The target is a bacterial sulfatase-modifying factor enzyme-like domain-containing protein.

Target sequence: MGQRLRLIPPGTFQMGSRDGVGEDDERPQHAVTLTRALWVCVHPVTQGQWQSVMKTTPWQGKSYVKSGSDVAATYVNWSDATEYCRVLSEREGRRYRLLTEAEWEYACRAGTTTQWSFGDDESGLQEYAWYDKNSPAHAESVGKKRANAFGLYDMHGNVWEWCSDWYGSYGKSAVVDPAGPSSGSSRVVRGGCWRDGPYDVRSGYRYGCGPGFRHNLFGFRVCSDS

Starting minibinder: MSEKELDEKFEKVFEDVLEEFLKEREKYYEEVDDEEFRKLVKEEFEKKIKEYGINPKDVNENKLKRRERDVEIKVLKKIQKEVEAE

Predicted complex (target, then binder):
Amino acid sequence: MGQRLRLIPPGTFQMGSRDGVGEDDERPQHAVTLTRALWVCVHPVTQGQWQSVMKTTPWQGKSYVKSGSDVAATYVNWSDATEYCRVLSEREGRRYRLLTEAEWEYACRAGTTTQWSFGDDESGLQEYAWYDKNSPAHAESVGKKRANAFGLYDMHGNVWEWCSDWYGSYGKSAVVDPAGPSSGSSRVVRGGCWRDGPYDVRSGYRYGCGPGFRHNLFGFRVCSDS
Amino acid sequence: MSEKELDEKFEKVFEDVLEEFLKEREKYYEEVDDEEFRKLVKEEFEKKIKEYGINPKDVNENKLKRRERDVEIKVLKKIQKEVEAE
């Protein structure tokens, strides 16, 4: 199974949330410039893709896991995801990696400043996301909900997605191609998952998790430099 | 209550919840499904915040849910680490 990629244009966006919106760690809102176009996979890595590349099935036999080649792969930690990118890169002769947190939020927002990529009306989540109000208690088949304006699926819900960054506080200054702190104890996960409510699947919501932790909540998607 | 004082209380809540679950860590690692585990953590979390004088109605609902998730994830991580070390 090959990676389905969409080219995302370079641009500047407001990262994070303005005062009075979201959690403290979503602030300060600040300008981020991404200077290069980026090929982004249109959905999270699937069980079929993982198995084809890594020849393992870490989710198999675990509770709250739906089996299926098109279901988002879970029970993969940050190091597993990074190794997937390394192996896939060797296999295809093309550099794959995790998105940075800034790249992830830029891709998710797809030009919007609203709480979700489709606006501020949470009722839209029924069309865009697998989340607590519509999930049968597991990660779901990818790409079954509506794509955002960049053509990306499951940016809201389904699985938390590992990003390359260490989790850390935002600064207030505009930045160019940020990659996060140089060290830390947790890696960034974004987007929320199938068991989370509307608040946790917002474009600006962020979470830090130990890079060695595996669970039915966490998966990832890949990108490739243009 | 100051944000610092509230944070300190949540750390104590985490420690107490963790201690309760580590007593039977093999059970929670092997036998209890994730939904049941989440419900048990929620019950213990709610008990402990009350014991430390945290009234849920005085804390932002989303902040409280995030703290509860933090406790769940950290407890699972500690159980995973301890069982794997044996």

Every structure and binding effect here is a model's best estimate, and none has been measured.

## Round 1: Glu35

The reference, meaning the best design so far, begins as the starting minibinder. Its Glu35 rests against target Tyr64. What does leucine in place of Glu35 do to binding?

Result: Predicted binding is about the same, and the reference stays. Leucine also touches Tyr64, so this contact apparently needs no charge.

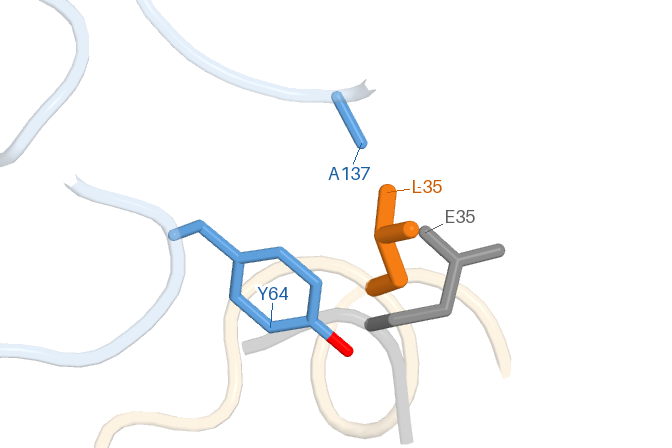
Leucine in place of Glu35 beside target Tyr64 and Ala137, with the old side chain gray, the new one orange and target residues blue. In every panel, a dashed line is a polar contact in that particular model; a bond that most other predictions lack is treated as absent in the text.

## Round 2: Glu72

Binder Glu72 forms a salt bridge with target Arg195. Is histidine in place of Glu72 bad news?

Result: Yes, predicted binding suffers badly. The binder has no reliable placement, probably because the largely neutral histidine cannot balance arginine's positive charge.

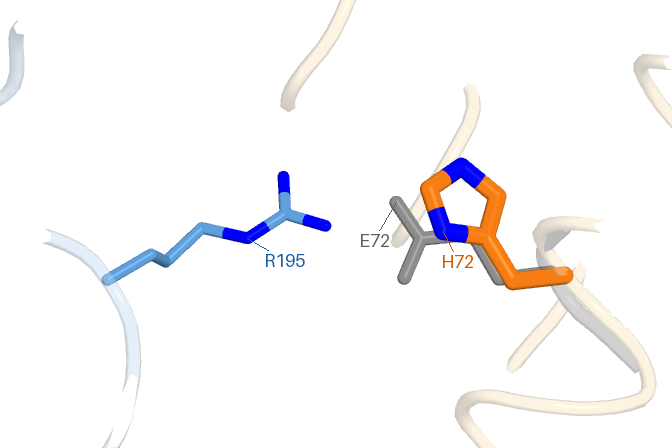
Histidine in place of Glu72, with target Arg195.

## Round 3: Glu72

Would tyrosine in place of Glu72, the partner of target Arg195, loosen the binder's hold?

Result: Yes, the modelled hold loosens, and the pose is uncertain. Aromatic rings can stack against arginine, but here that seems a poor substitute for a charge pair.

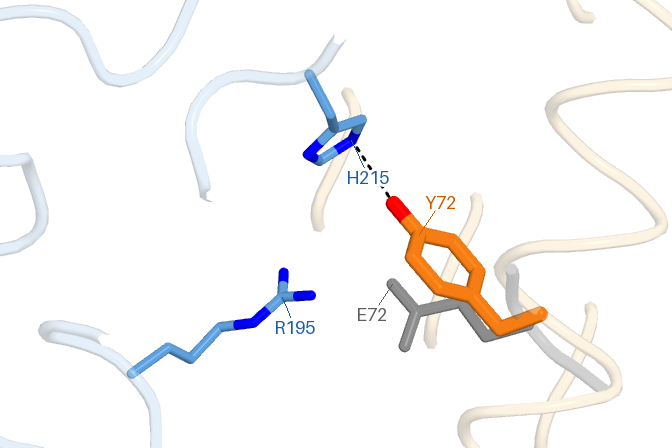
Tyrosine in place of Glu72, with target Arg195 and His215.

## Round 4: Ile73

Binder Ile73 lies against target Phe213. Is there any benefit from aspartate in place of Ile73?

Result: None; it is a large predicted liability. No convincing complex emerges, likely because burying a charge against a hydrophobic surface is costly.

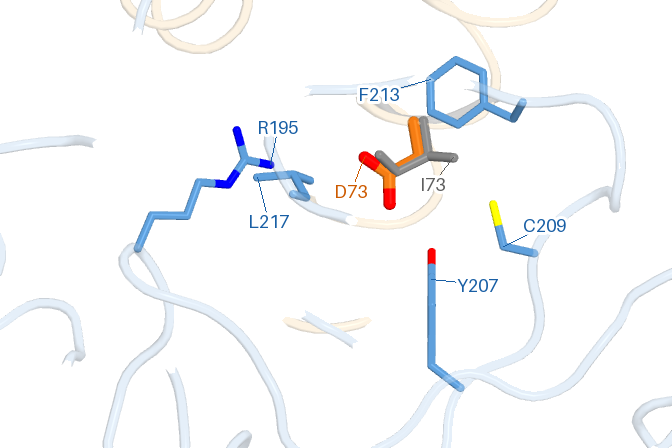
Aspartate in place of Ile73, overlaid on the earlier pose, with target Tyr207, Phe213 and Leu217.

## Round 5: Asp33

Asp33, in a binder loop, only grazes target Ser63 and Tyr64. Does leucine in place of Asp33 give a tighter grip?

Result: Seemingly not; the predicted grip loosens. Leucine finds no lasting partner, and neighbouring Asp34 loses its hydrogen bond to target Asn216. Asp33 may help position its neighbour.

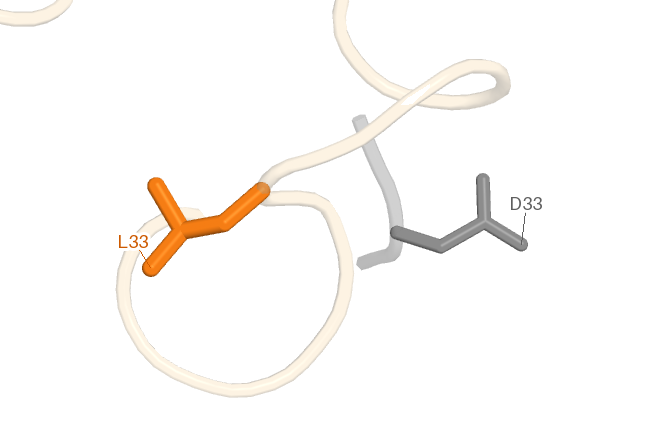
Leucine in place of Asp33, with the old binder overlaid on the new pose and no target residue near enough to draw.

## Round 6: Asp34

Binder Asp34 touches target Tyr64 and hydrogen-bonds to Asn216. How does tyrosine in place of Asp34 affect binding?

Result: Predicted binding is greatly reduced, with no dependable pose. The ring may be too large for this polar site.

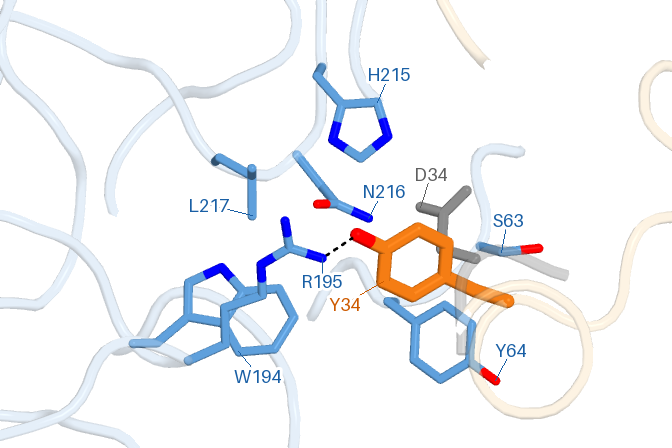
Tyrosine in place of Asp34, with target Tyr64, Arg195, His215 and Asn216.

## Round 7: Glu72

Is leucine in place of Glu72, which pairs with target Arg195, bad news?

Result: Yes, predicted binding falls sharply, and the placement is again doubtful. Histidine, tyrosine and leucine all lack the negative charge, the likeliest common cause.

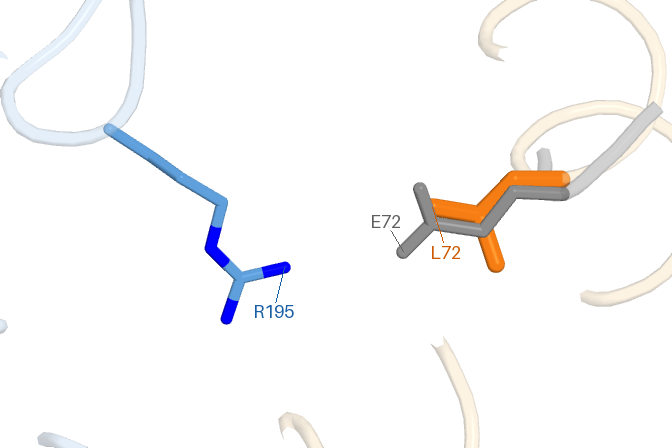
Leucine in place of Glu72, with target Arg195.

## Round 8: Asp34

Would tryptophan in place of Asp34, which meets target Tyr64 and Asn216, loosen the hold?

Result: Yes, the modelled hold is far looser. The binder cannot be placed with confidence. As with tyrosine, added bulk and lost charge could both contribute.

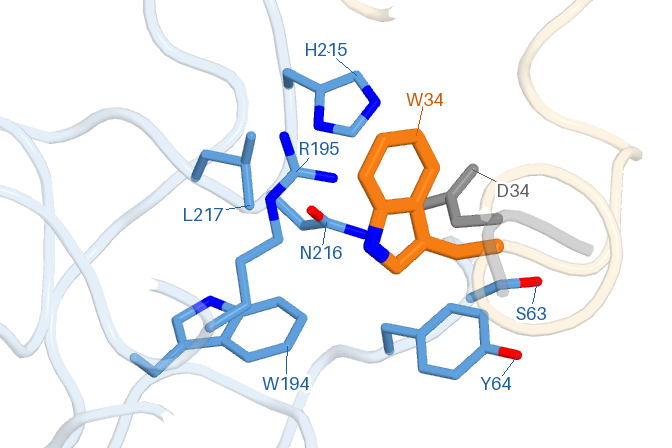
Tryptophan in place of Asp34, with target Tyr64, Arg195, His215 and Asn216.

## Round 9: Val32

Val32, in a binder loop, has no consistent contact with the target. Is there any benefit from asparagine in place of Val32?

Result: Yes, a predicted benefit, and this design becomes the reference. Asn32 hydrogen-bonds to the backbone of target Gly61 and lies against Lys62, while its own backbone bonds to Ser63. Its amide, a polar group that valine lacks, probably helps fasten loop to loop.

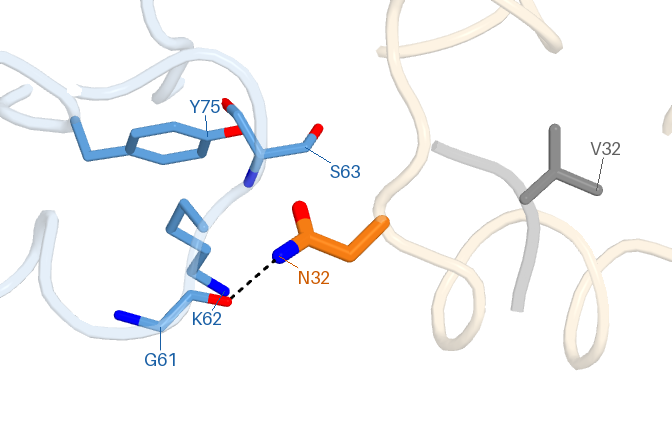
Asparagine in place of Val32, with the old binder overlaid on the new pose, beside target Gly61, Lys62 and Ser63.

## Round 10: Asp34

In the new reference, Asp34 touches target Tyr64, pairs with Arg195 and hydrogen-bonds to His215 and Asn216. Does glutamate in place of Asp34 hold on more tightly?

Result: Seemingly not; the computed grip weakens. Glutamate keeps these partners but no longer hydrogen-bonds to His215, and binder Asp33 and Glu35 lose their interactions with Tyr64. Since the charge is preserved, length appears to matter.

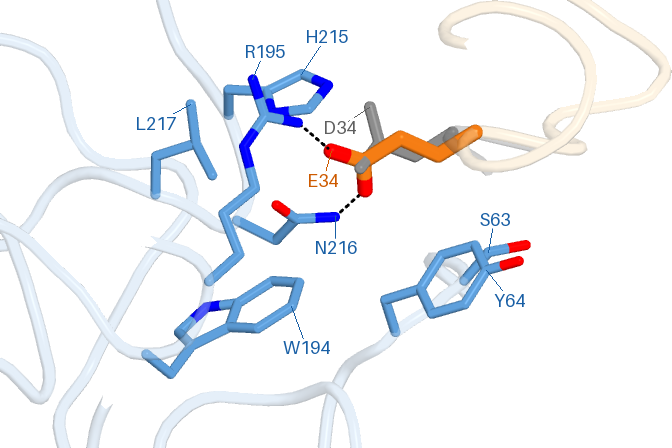
Glutamate in place of Asp34, with target Tyr64, Arg195, His215 and Asn216.

## Round 11: Asn62

Binder Asn62 sits against target Tyr199. What follows from phenylalanine in place of Asn62?

Result: Predicted binding is much reduced. Phenylalanine still meets Tyr199, while binder Asp33 loses its hydrogen bond to Tyr64. The contacts do not readily explain so large a drop.

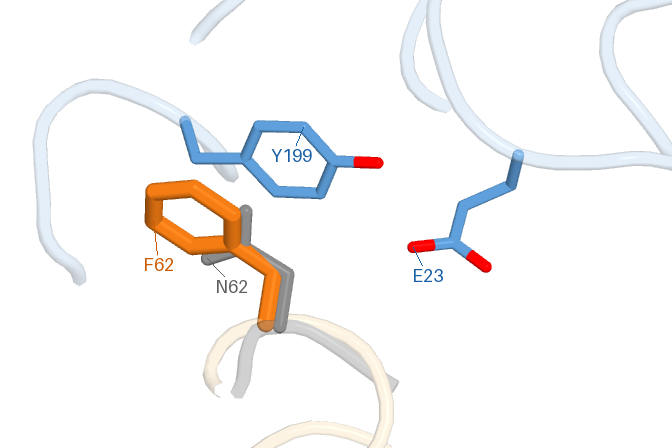
Phenylalanine in place of Asn62, with target Glu23 and Tyr199.

## Round 12: Gln80

Binder Gln80 touches target Phe213 and hydrogen-bonds to the backbone of Arg214. Is isoleucine in place of Gln80 bad news?

Result: Yes, predicted binding suffers heavily, and no trustworthy pose emerges. Isoleucine's side chain cannot hydrogen-bond, which probably removes an anchor.

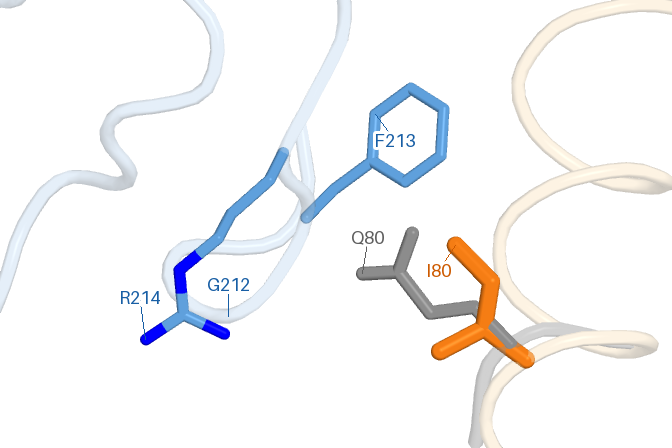
Isoleucine in place of Gln80, overlaid on the earlier pose, with target Phe213 and Arg214.

## Round 13: Lys77

Binder Lys77 leans on target Phe213. Would leucine in place of Lys77 loosen the hold?

Result: No, the modelled hold tightens, and the replacement joins Asn32 in the reference. Leucine touches Gly210 as well as Phe213, and an uncharged, hydrophobic side chain plausibly suits this surface better. Elsewhere, binder Asp34 gains hydrogen bonds to Ser63 and Tyr75, while Asn32's backbone loses its bond to Ser63.

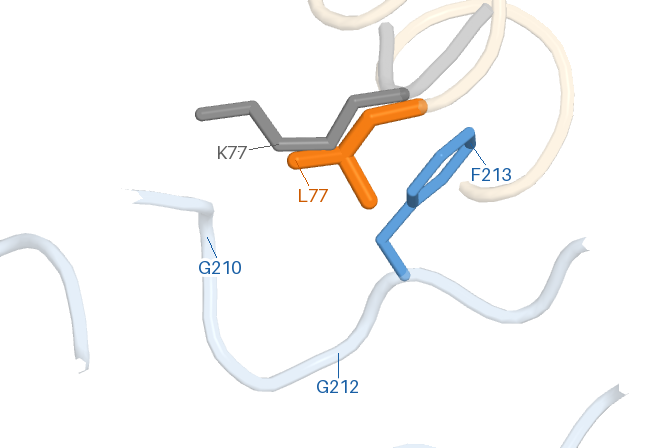
Leucine in place of Lys77, with target Gly210, Gly212 and Phe213.

## Round 14: Gln80

Gln80 still touches target Phe213 and bonds to Arg214's backbone. Is there any benefit from leucine in place of Gln80?

Result: None; the predicted loss is large, and the pose is unreliable. Leucine and isoleucine branch differently yet fare alike, which points to the missing amide.

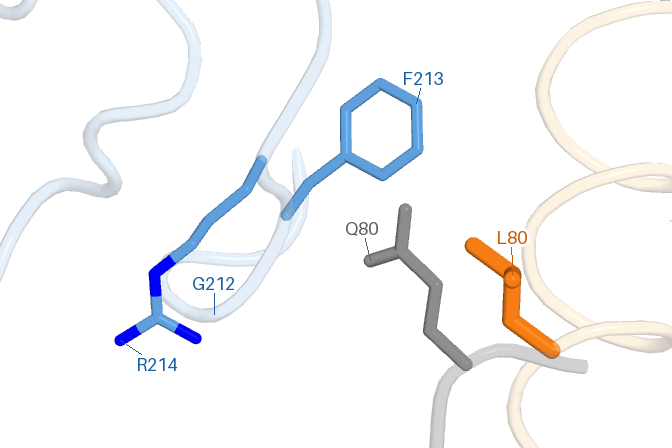
Leucine in place of Gln80, with target Phe213 and Arg214.

## Round 15: Ile73

Binder Ile73 now contacts target Tyr207 and Phe213. Does phenylalanine in place of Ile73 grip more tightly?

Result: Seemingly yes; the predicted grip tightens, making this the reference. The ring keeps both partners and reaches Leu217 and Phe218. It likely fills a hydrophobic patch more fully, consistent with aspartate's poor showing here. Among other shifts, binder Lys63 gains a salt bridge to target Asp24.

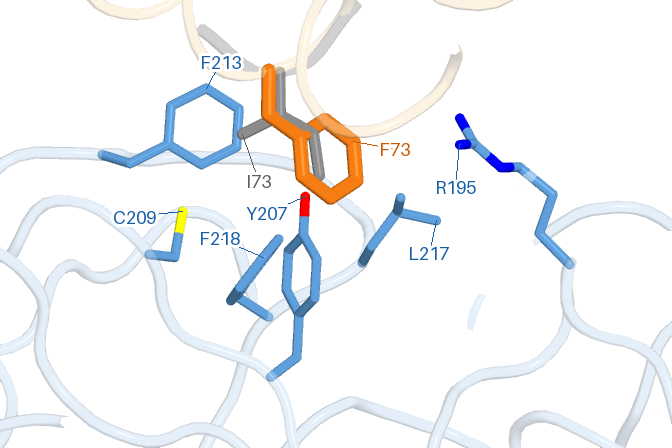
Phenylalanine in place of Ile73, with target Tyr207, Phe213, Leu217 and Phe218.

## Round 16: Arg69

Binder Arg69 forms salt bridges with target Asp196 and Asp200, hydrogen-bonds to Tyr205 and lies along Tyr207. What does phenylalanine in place of Arg69 mean for binding?

Result: Predicted binding is greatly reduced. The ring touches Trp160 and Tyr207, but this apparently cannot make up for leaving the aspartates without their positive partner.

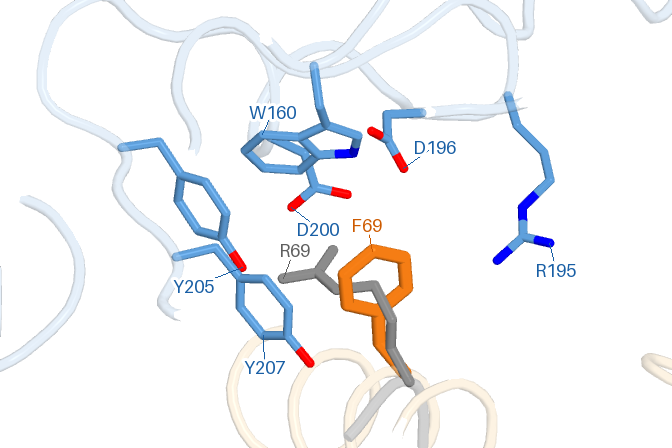
Phenylalanine in place of Arg69, with target Trp160, Asp196, Asp200, Tyr205 and Tyr207.

## Round 17: Arg38

Binder Arg38 presses against target Arg195, bringing like charges together. Is phenylalanine in place of Arg38 bad news?

Result: No, the prediction is roughly neutral, and the reference stays. The ring meets Arg195 and His215, and binder Glu84 pairs with Arg214, but Asn32 loses contacts along target Gly61 to Ser63. Gains and losses may cancel.

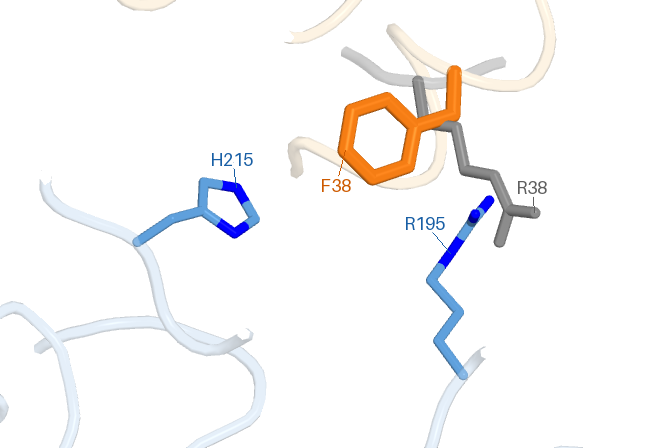
Phenylalanine in place of Arg38, with target Arg195 and His215.

## Round 18: Arg38

Would tryptophan in place of Arg38, next to target Arg195, loosen the hold?

Result: Yes, the modelled hold loosens greatly. Tryptophan touches Arg195 but not His215. Asn32's losses and Glu84's gain resemble those with phenylalanine, so they do not explain the difference; the larger ring may fit less well.

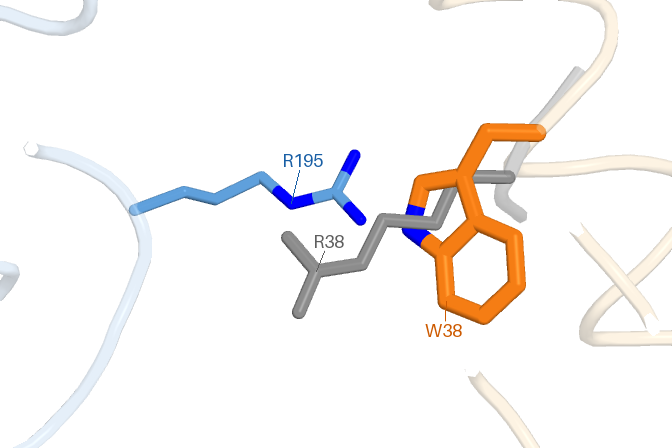
Tryptophan in place of Arg38, with target Arg195.

## The final design

The best design, from round 15, carries Asn32, Phe73 and Leu77. Its interface is modelled with confidence, and its predicted binding is far better than the starting design's.

Final sequence: MSEKELDEKFEKVFEDVLEEFLKEREKYYEENDDEEFRKLVKEEFEKKIKEYGINPKDVNENKLKRRERDVEFKVLLKIQKEVEAE

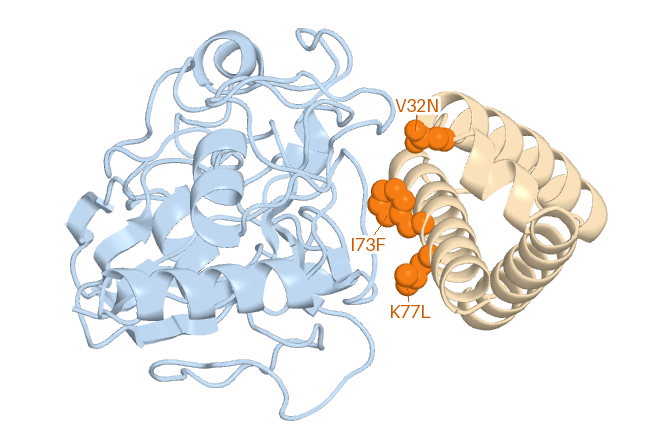
The final complex, with the target pale blue, the binder pale orange and the changed side chains as orange spheres.

## What this target wants

Along the binder's main contact helix, the predictions favor hydrophobic side chains around target Phe213: phenylalanine at 73 and leucine at 77. They also favor specific polar partners: Arg69 for target Asp196 and Asp200, Glu72 for Arg195, and Gln80 for the backbone of Arg214. Binder Arg66 and Asp70 add polar contacts around target Tyr205 to Tyr207, though neither is tested.

Facing target Gly61 to Tyr64 and Asn216, the predictions favor short polar residues: binder Asn32, Asp33 and Asp34. Position 35 tolerates leucine, and 38 tolerates phenylalanine.

They argue against aspartate at 73, longer or bulkier side chains at 34, phenylalanine at 62, tryptophan at 38, and giving up the salt bridges at 69 and 72 or the hydrogen bond at 80 for hydrophobic contact.